Interviewer: The binder covers a surface of loops and helices on a 2Fe-2S ferredoxin-type domain-containing protein from Archangiaceae.

The target's sequence is: MSSERSGEQVELQVGDEVLKVRSGERLIDICEHHLTCLTFSCRSASCGTCAIVVEQGMENLSPMDGLEAIVVEEVSEGRPNVRLACQVRVLGSACVRPLS

The starting design, a 91-residue minibinder, is: SSAPITKKQARIEFRVIVKYAKQQGKFEEALGEVLTKIADRLGAEEAKKIPPEKYETEGMKIVNAILDNGPDEVAQEISDAVDDTIAEVLS

Predicted complex (target, then binder):
């Protein structure tokens, strides 16, 4: 049984910075409370500015929905393991960095 | 951190709402609304005259023309039109 339960402290690496966050937190909320290298621009997850590459822990991130999948296809240029940070909840330990 | 919308990102947003509106089965409603909002925000009256069967092709041409020829701030206006339409029609 995974120790990654809601509210449990987990480690999230964003670029070179390692953060201790609670399981279930939205990545966008984490970035409001911690200065990180991630950038957000639009209100509806439609522009791709917040695109990230997931280097480790893809299975520990909330699942992707249909709008996110469309935007990822538009901005990823065929790169695997791309998510939109504004759509991600961190459920367990992971490592991400800005796509661009 | 927060950054202003670029013209590249506004183009992406329009392509996204085209695909998302199709996925949601609300293409004519959402595209009609976003093109009306773009026309109203930017004075692009021709966008209101696009027939539904040409929303994707002629809509993209108008969006590209606005972005190619306008100042940087038109990108935010297009982004706002897309975001508002997603919230009002596709949420």
């Amino acid at each position: 049984m995974s120790s990654e339960r809601s509210g449990e402290q987990v480690e999230l690496q964003v670029g070179d910075e390692v953060l201790k966050v609670r399981s279930g937190e939205r990545l966008i909320d984490i970035c409001e409370h911690h200065l990180t290298c991630l950038t957000f621009s639009c209100r509806s997850a439609s522009c791709g500015t917040c695109a990230i590459v997931v280097e480790q822990g893809m299975e520990n991130l909330s699942p992707m929905d249909g709008l996110e999948a469309i935007v990822v296809e538009e901005v990823s240029e065929g790169r695997p393991n791309v998510r939109l940070a504004c759509q991600v909840r961190v459920l367990g330990s992971a490592c991400v960095r800005p796509l661009s | 951190s927060s950054a202003p919308i670029t013209k590249k990102q506004a183009r992406i947003e329009f392509r996204v709402i085209v695909k998302y509106a199709k996925q949601q089965g609300k293409f004519e409603e959402a595209l009609g609304e976003v093109l009306t909002k773009i026309a109203d925000r930017l004075g692009a009256e021709e966008a209101k005259k696009i027939p539904p069967e040409k929303y994707e092709t002629e809509g993209m041409k108008i969006v590209n023309a606005i972005l190619d020829n306008g100042p940087d701030e038109v990108a935010q206006e297009i982004s706002d039109a897309v975001d508002d339409t997603i919230a009002e029609v596709l949420s």

How do they meet?

Designer: The binder's N-terminal loop runs along the target's Leu38 to Ser41. Its first helix crosses the target's Ser46 and Cys47 and the helical patch from Leu67 to Val75, while its fifth helix faces the target's Arg43 and Ser44. All structures and effects on binding here are computed, not measured.

Interviewer: Each mutant is built on, and compared with, the best design so far, which we call the reference. What does Gln9→Asn do in the binder's first helix?

Designer: It outperforms the starting design in silico and becomes the reference. Glutamine hydrogen-bonds to the target's Thr49, whereas asparagine bonds to the backbone of Cys47. The shorter amide may suit that backbone better, although the binder's Ile5 and Ile12 lose some packing.

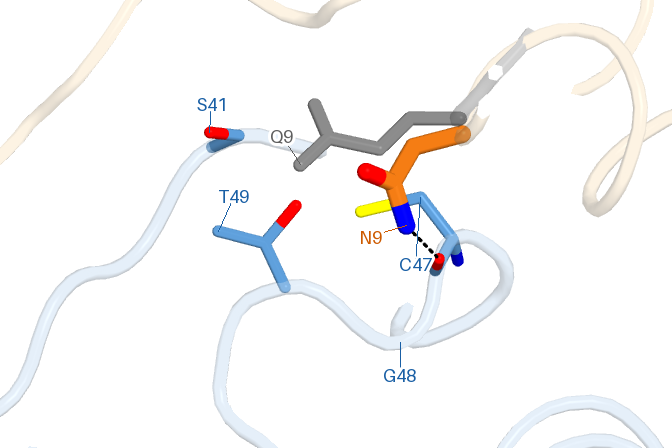
Gln9→Asn near the target's Cys47 and Thr49, with the old side chain gray, the new one orange and target residues blue. Only one of the repeated predictions is pictured each time, with dashes for its possible hydrogen bonds; only those that persist from model to model count as bonds in the text.

Interviewer: And Lys19→Tyr, farther along that helix?

Designer: This mutant underperforms badly in silico. Lysine lies against the target's Ile70 and forms a salt bridge with Glu74. Tyrosine cannot supply that charge, a plausible cause, but the mutant's placement is too uncertain to describe its contacts.

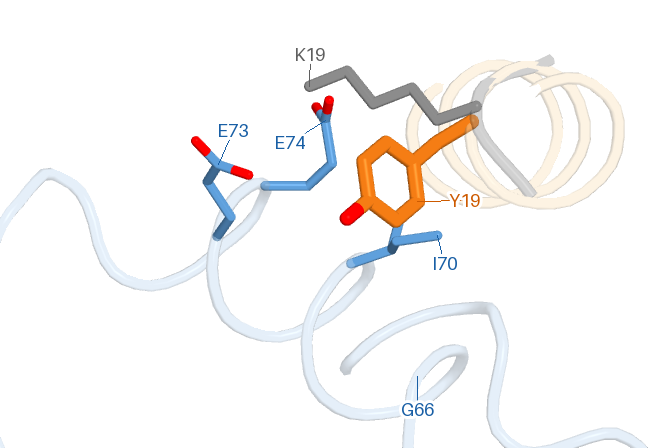
Lys19→Tyr laid onto the earlier design's pose, near the target's Ile70 and Glu74.

Interviewer: What about Asp83→Ser in the fifth helix?

Designer: The predictions show a tie. Aspartate engages the target's Arg43, Ser44 and Ser46, while serine keeps only a hydrogen bond to Ser44. Gains at the binder's Ile5 and Asn9 may compensate.

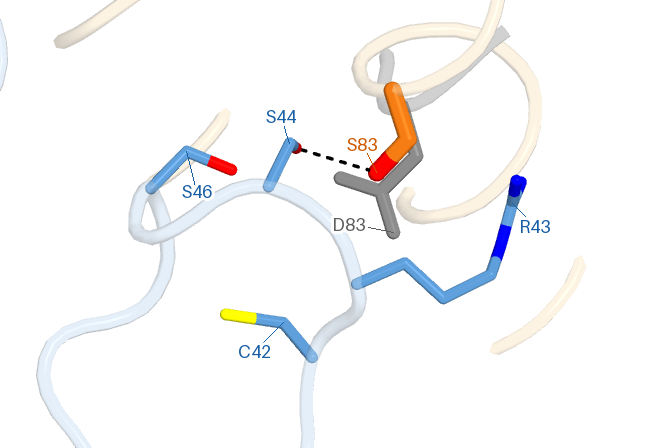
Asp83→Ser beside the target's Arg43, Ser44 and Ser46.

Interviewer: How does Ser1→Gln fare at the N-terminus?

Designer: About level with the reference in silico. Serine pairs its backbone with the target's Leu38 and Phe40. Glutamine keeps the Phe40 bond and reaches Leu35 and the Thr36 backbone in place of Leu38, apparently an even trade.

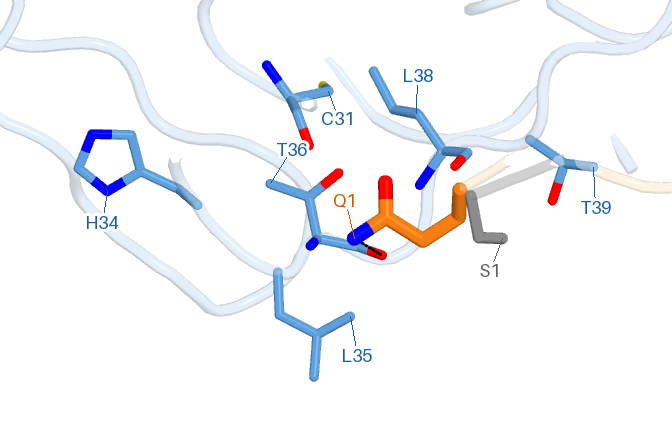
Ser1→Gln near the target's Leu35, Thr36 and Leu38.

Interviewer: Back in the first helix, what happens with Glu13→Arg?

Designer: In silico, it underperforms by a wide margin. Like glutamate, arginine hydrogen-bonds to the target's Ser46 and rests on Ser46 and Cys47. However, the binder's Asp83 loses contacts with the target's Arg43 and Ser44, so the longer, positive side chain may disturb its neighbors.

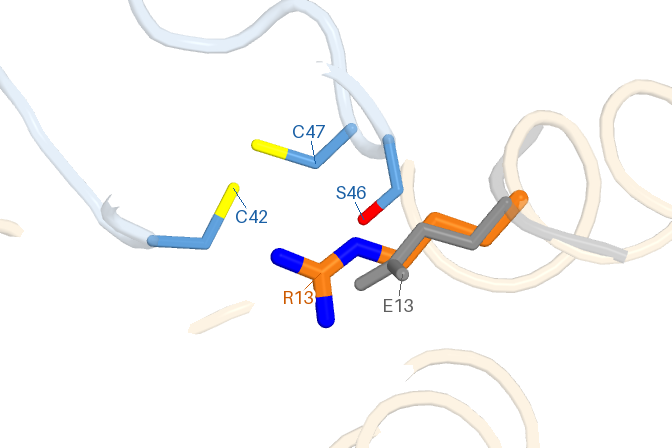
Glu13→Arg beside the target's Cys42, Ser46 and Cys47.

Interviewer: And Glu13→Asp?

Designer: That underperforms in silico too, though less severely. Aspartate trades the hydrogen bond to the target's Ser46 for one to the Cys47 backbone, and the binder's Asp84 loses its salt bridge with the target's Arg43. Since the charge is unchanged, shorter reach is the likely problem.

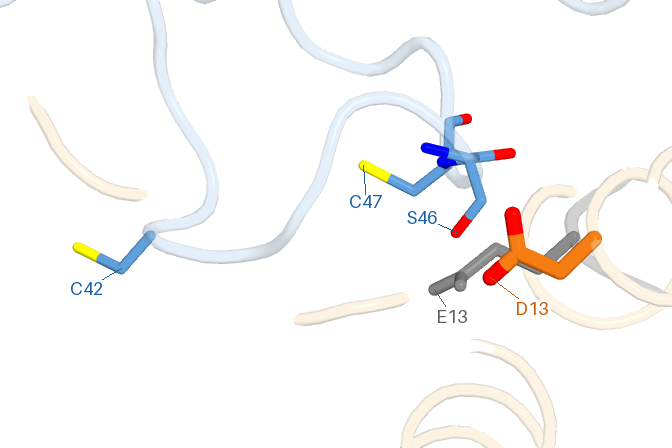
Glu13→Asp near the target's Ser46 and Cys47.

Interviewer: What of Glu13→Met?

Designer: It matches the reference in silico. Methionine gives up the hydrogen bond to the target's Ser46 but nestles against Cys42, Ser46 and Cys47. A flexible side chain of similar size seems able to manage without the charge or that bond.

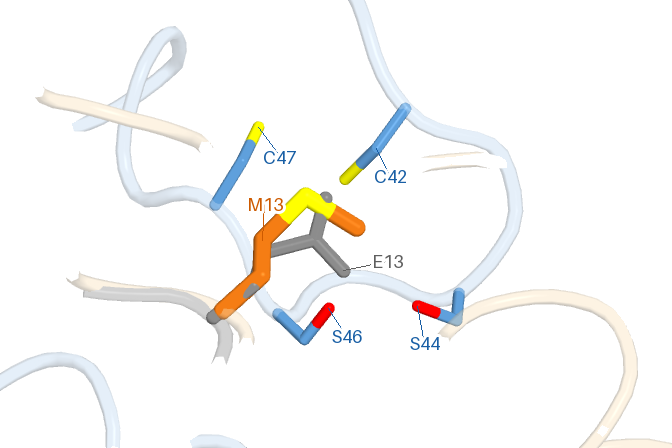
Glu13→Met among the target's Cys42, Ser46 and Cys47.

Interviewer: How about Pro4→Asp in the N-terminal loop?

Designer: The mutant underperforms in silico. Proline only grazes the target's Ser41, and aspartate makes no lasting contact. Yet the binder's Ser1 and Ala3 lose their backbone pairing with the target's Leu38 and Phe40. Proline's rigid ring may hold the loop in shape for that pairing.

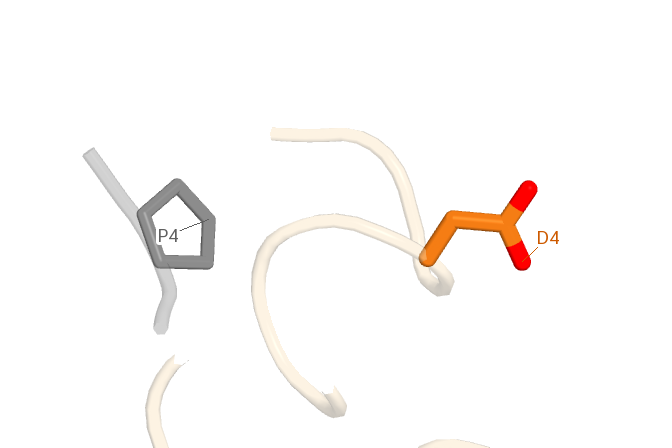
Pro4→Asp with the old binder laid onto the new pose and no target residue close enough to draw.

Interviewer: What does Ile12→Leu do in the first helix?

Designer: It makes no real difference in silico. Isoleucine touches the target's Val75, while leucine leans on Cys47 and Glu74. This spot appears to accept either hydrophobic shape.

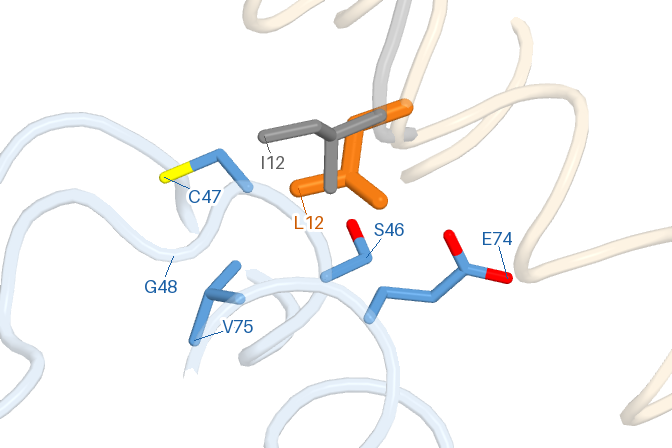
Ile12→Leu near the target's Cys47, Glu74 and Val75.

Interviewer: And Ile86→Ser in the fifth helix?

Designer: Here the mutant underperforms in silico. Isoleucine covers the target's Ser44, which serine scarcely reaches, and the binder's Glu13 and Asp83 lose their hydrogen bonds to the target's Ser46. Nonpolar bulk may brace this region, even against a polar partner.

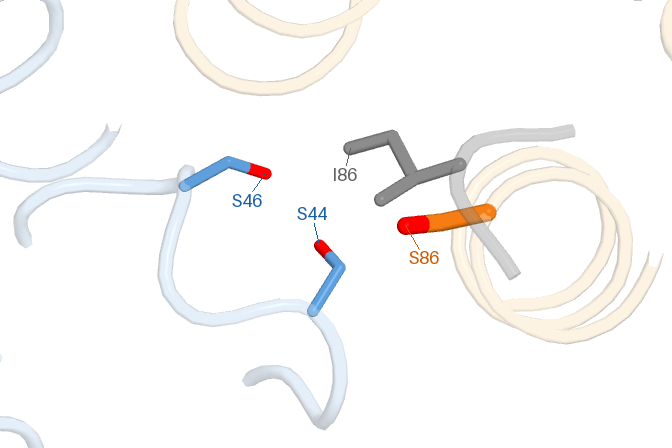
Ile86→Ser beside the target's Ser44 and Ser46.

Interviewer: What follows from Tyr20→Phe in the first helix?

Designer: Predicted binding is essentially unchanged. Both rings sit against the target's Leu67 and Ile70, which suggests this hydrophobic patch has little use for the hydroxyl.

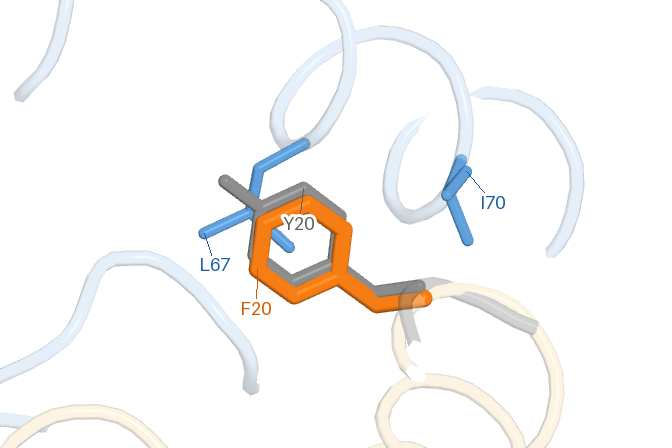
Tyr20→Phe against the target's Leu67 and Ile70.

Interviewer: And Val16→Phe, one turn earlier?

Designer: It underperforms heavily in silico. Valine fits among the target's Ser46, Ile70, Val71 and Glu74. Phenylalanine reaches Leu67 and leaves Glu74, while the binder's Tyr20 loses touch with the target's Ile70. The ring is probably too large for this central site.

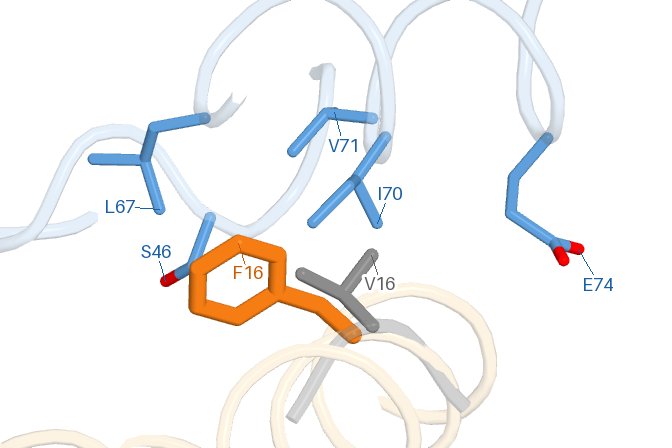
Val16→Phe among the target's Ser46, Leu67, Ile70, Val71 and Glu74.

Interviewer: How does Glu13→Tyr compare?

Designer: The reference outperforms it by a long way in silico. Tyrosine keeps the hydrogen bond to the target's Ser46 and adds one to Ser44, but no longer rests on Cys47. As with arginine, excess size may outweigh the hydrogen bonding.

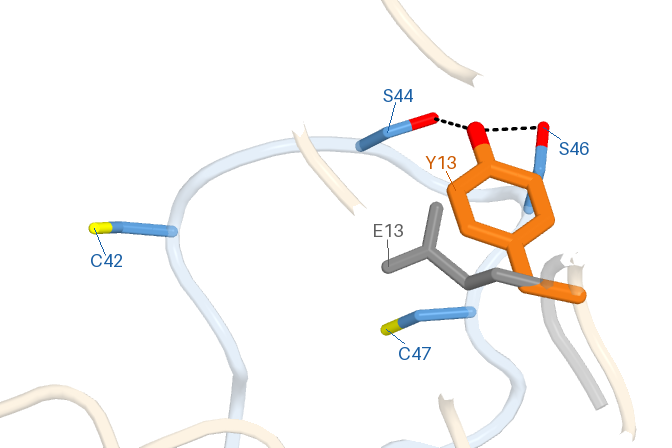
Glu13→Tyr near the target's Ser44, Ser46 and Cys47.

Interviewer: What about Lys19→Arg?

Designer: The two are about equal in silico. Arginine preserves lysine's contact with the target's Ile70 and the salt bridge to Glu74, and it also bridges to the target's Glu73 without evident benefit. Set beside the tyrosine result, this suggests a long, positive side chain suits the position.

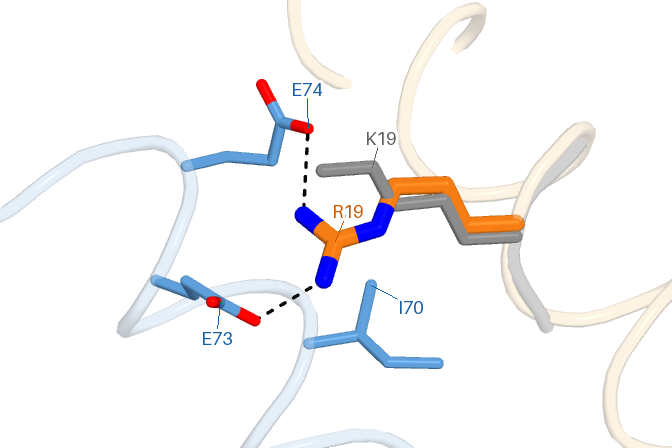
Lys19→Arg near the target's Ile70, Glu73 and Glu74.

Interviewer: What if Pro4→Gln, Ile5→Leu, Asn9→Trp and Val16→Thr come together?

Designer: The combination underperforms sharply in silico, with no reliable placement on the target. In the reference, Pro4 brushes the target's Ser41, Ile5 and Asn9 meet Cys47, and Val16 sits by Ile70 and Val71. Lost loop rigidity, tryptophan's bulk or threonine's polarity could each matter, but no mutation can be singled out.

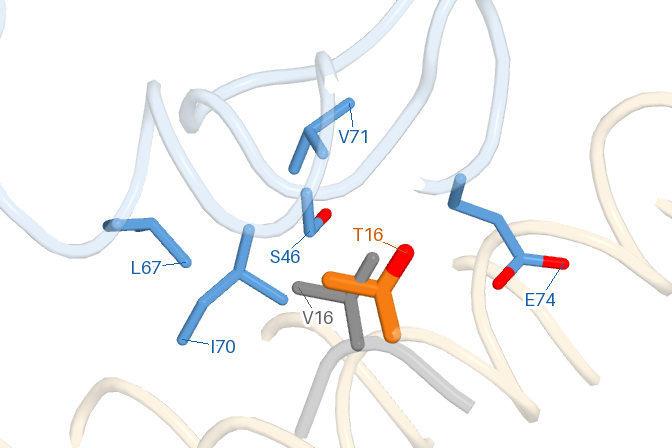
Val16→Thr near the target's Ser46, Ile70 and Val71.

Interviewer: And Glu13→Gln?

Designer: This mutant outperforms the reference in silico and replaces it, so Asn9 and Gln13 both carry forward. Glutamine retains the hydrogen bond to the target's Ser46 and the packing on Ser46 and Cys47. Meanwhile the binder's Ile5 gains contact with the target's Ser41 and Cys42, and Asn9 shifts its bond to Thr49. Glutamine may benefit from keeping glutamate's reach and hydrogen bonding, which methionine only partly mimics, without burying a charge.

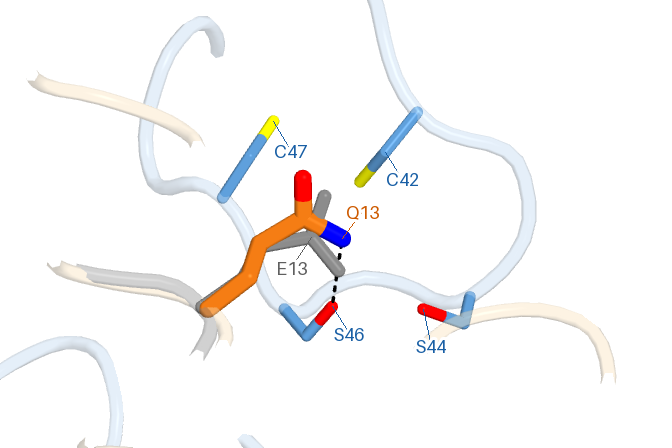
Glu13→Gln beside the target's Cys42, Ser46 and Cys47.

Interviewer: What comes of Ser2→Arg, Thr6→Ser, Asn9→Gln and Glu73→Asp together in the binder?

Designer: They draw level with the reference in silico and are not kept. Where Ser2 only skims the target's Phe40, arginine lies against it and bonds to the backbone of Ser41 and Cys42, though the binder's Ser1 loses its Phe40 bond. Gln9 bonds to the target's Thr49, as Asn9 does, but loses packing on Cys47. Binder positions 6 and 73 make no stable contact before or after. Gains and losses may cancel.

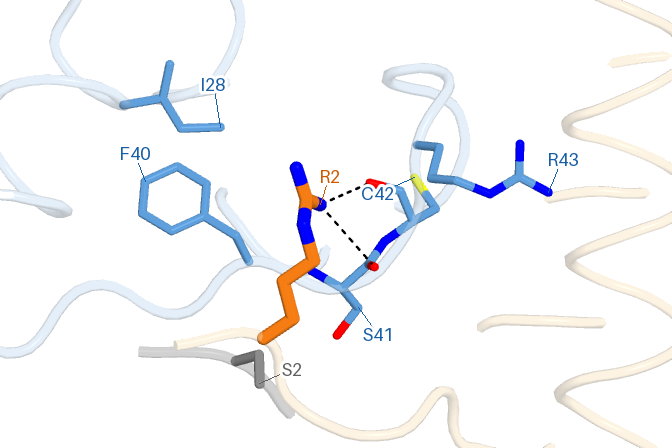
Ser2→Arg near the target's Phe40, Ser41 and Cys42.

Interviewer: What does Asp84→Glu do in the fifth helix?

Designer: It underperforms in silico. Aspartate forms a salt bridge with the target's Arg43, while glutamate finds no consistent partner. The binder's Asp80 also loses its bridge to that arginine, and Ile86 comes off the target's Ser44. The acidic cluster seems to depend on geometry as well as charge.

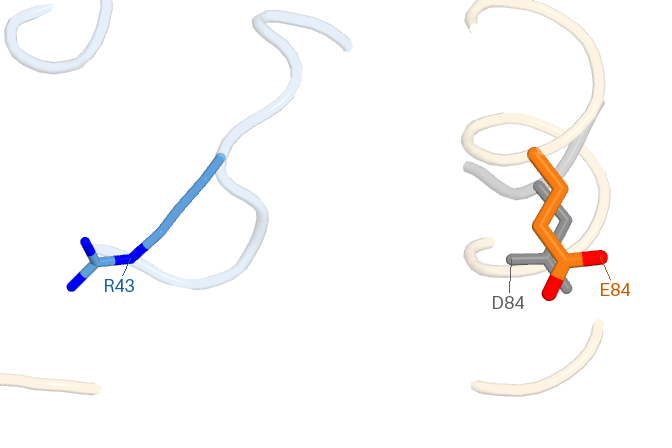
Asp84→Glu near the target's Arg43.

Interviewer: And Ser1→Gly, Ser2→Tyr, Glu33→Arg and Ala65→Asp as a group?

Designer: Together they outperform the reference in silico and are all kept. Gly1 pairs its backbone with the target's Leu38 and Phe40, where Ser1 in this reference holds only Phe40. Tyr2 settles against Phe40, which serine hardly reaches, and the binder's Asn9 returns to the target's Cys47 backbone. Binder positions 33 and 65, in the second and fourth helices, have no persistent target contact either way. A better-seated N-terminus is a plausible explanation, but the credit belongs to the group.

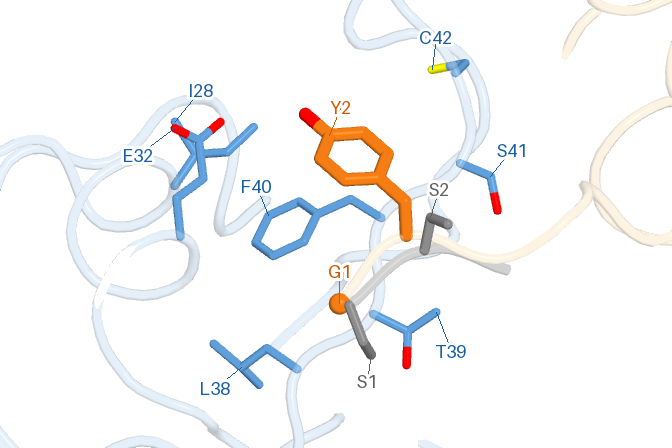
Ser1→Gly and Ser2→Tyr near the target's Leu38, Thr39 and Phe40.

Interviewer: Which design is best overall?

Designer: That one, carrying Ser1→Gly, Ser2→Tyr, Gln9→Asn, Glu13→Gln, Glu33→Arg and Ala65→Asp. It far outperforms the starting design in silico, and its interface is predicted with confidence.

Its sequence is: GYAPITKKNARIQFRVIVKYAKQQGKFEEALGRVLTKIADRLGAEEAKKIPPEKYETEGMKIVNDILDNGPDEVAQEISDAVDDTIAEVLS

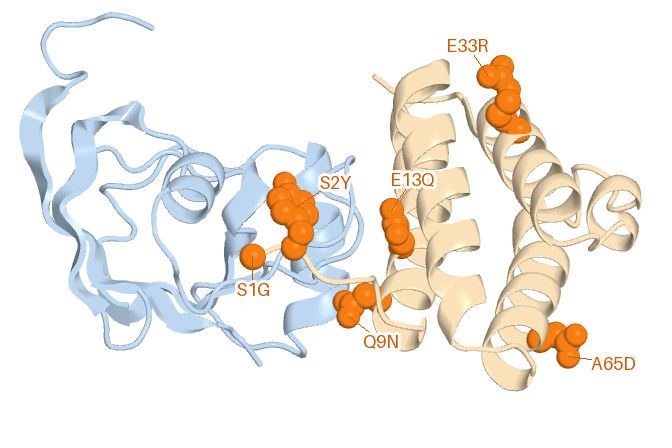
The whole final complex, with the target pale blue, the binder pale orange and side chains that differ from the start as orange spheres.

Interviewer: So what does this target want from a binder?

Designer: The predictions favor an N-terminal loop that pairs its backbone with the target's Leu38 and Phe40, apparently supported by Pro4. Gly1 and Tyr2 fit there, though their individual value is unresolved. Along the target's Ser46 and Cys47, the favored arrangement has Ile5 for packing and neutral amides of suitable length, Asn9 and Gln13.

Against the target's helical patch, the predictions favor isoleucine or leucine at binder position 12, compact valine at 16 and an aromatic ring at 20, with Arg15 and a lysine or arginine at 19 facing the target's Glu74. In the fifth helix, they favor Asp80 and Asp84 around the target's Arg43 and Ile86 over Ser44, while position 83 tolerates serine.

They argue against large side chains at binder positions 13 and 16, aspartate at 4 or 13, tyrosine at 19, glutamate at 84 and serine at 86. In these models, an added contact does not ensure a gain, and the favored side chains are generally those that fit without unseating their neighbors.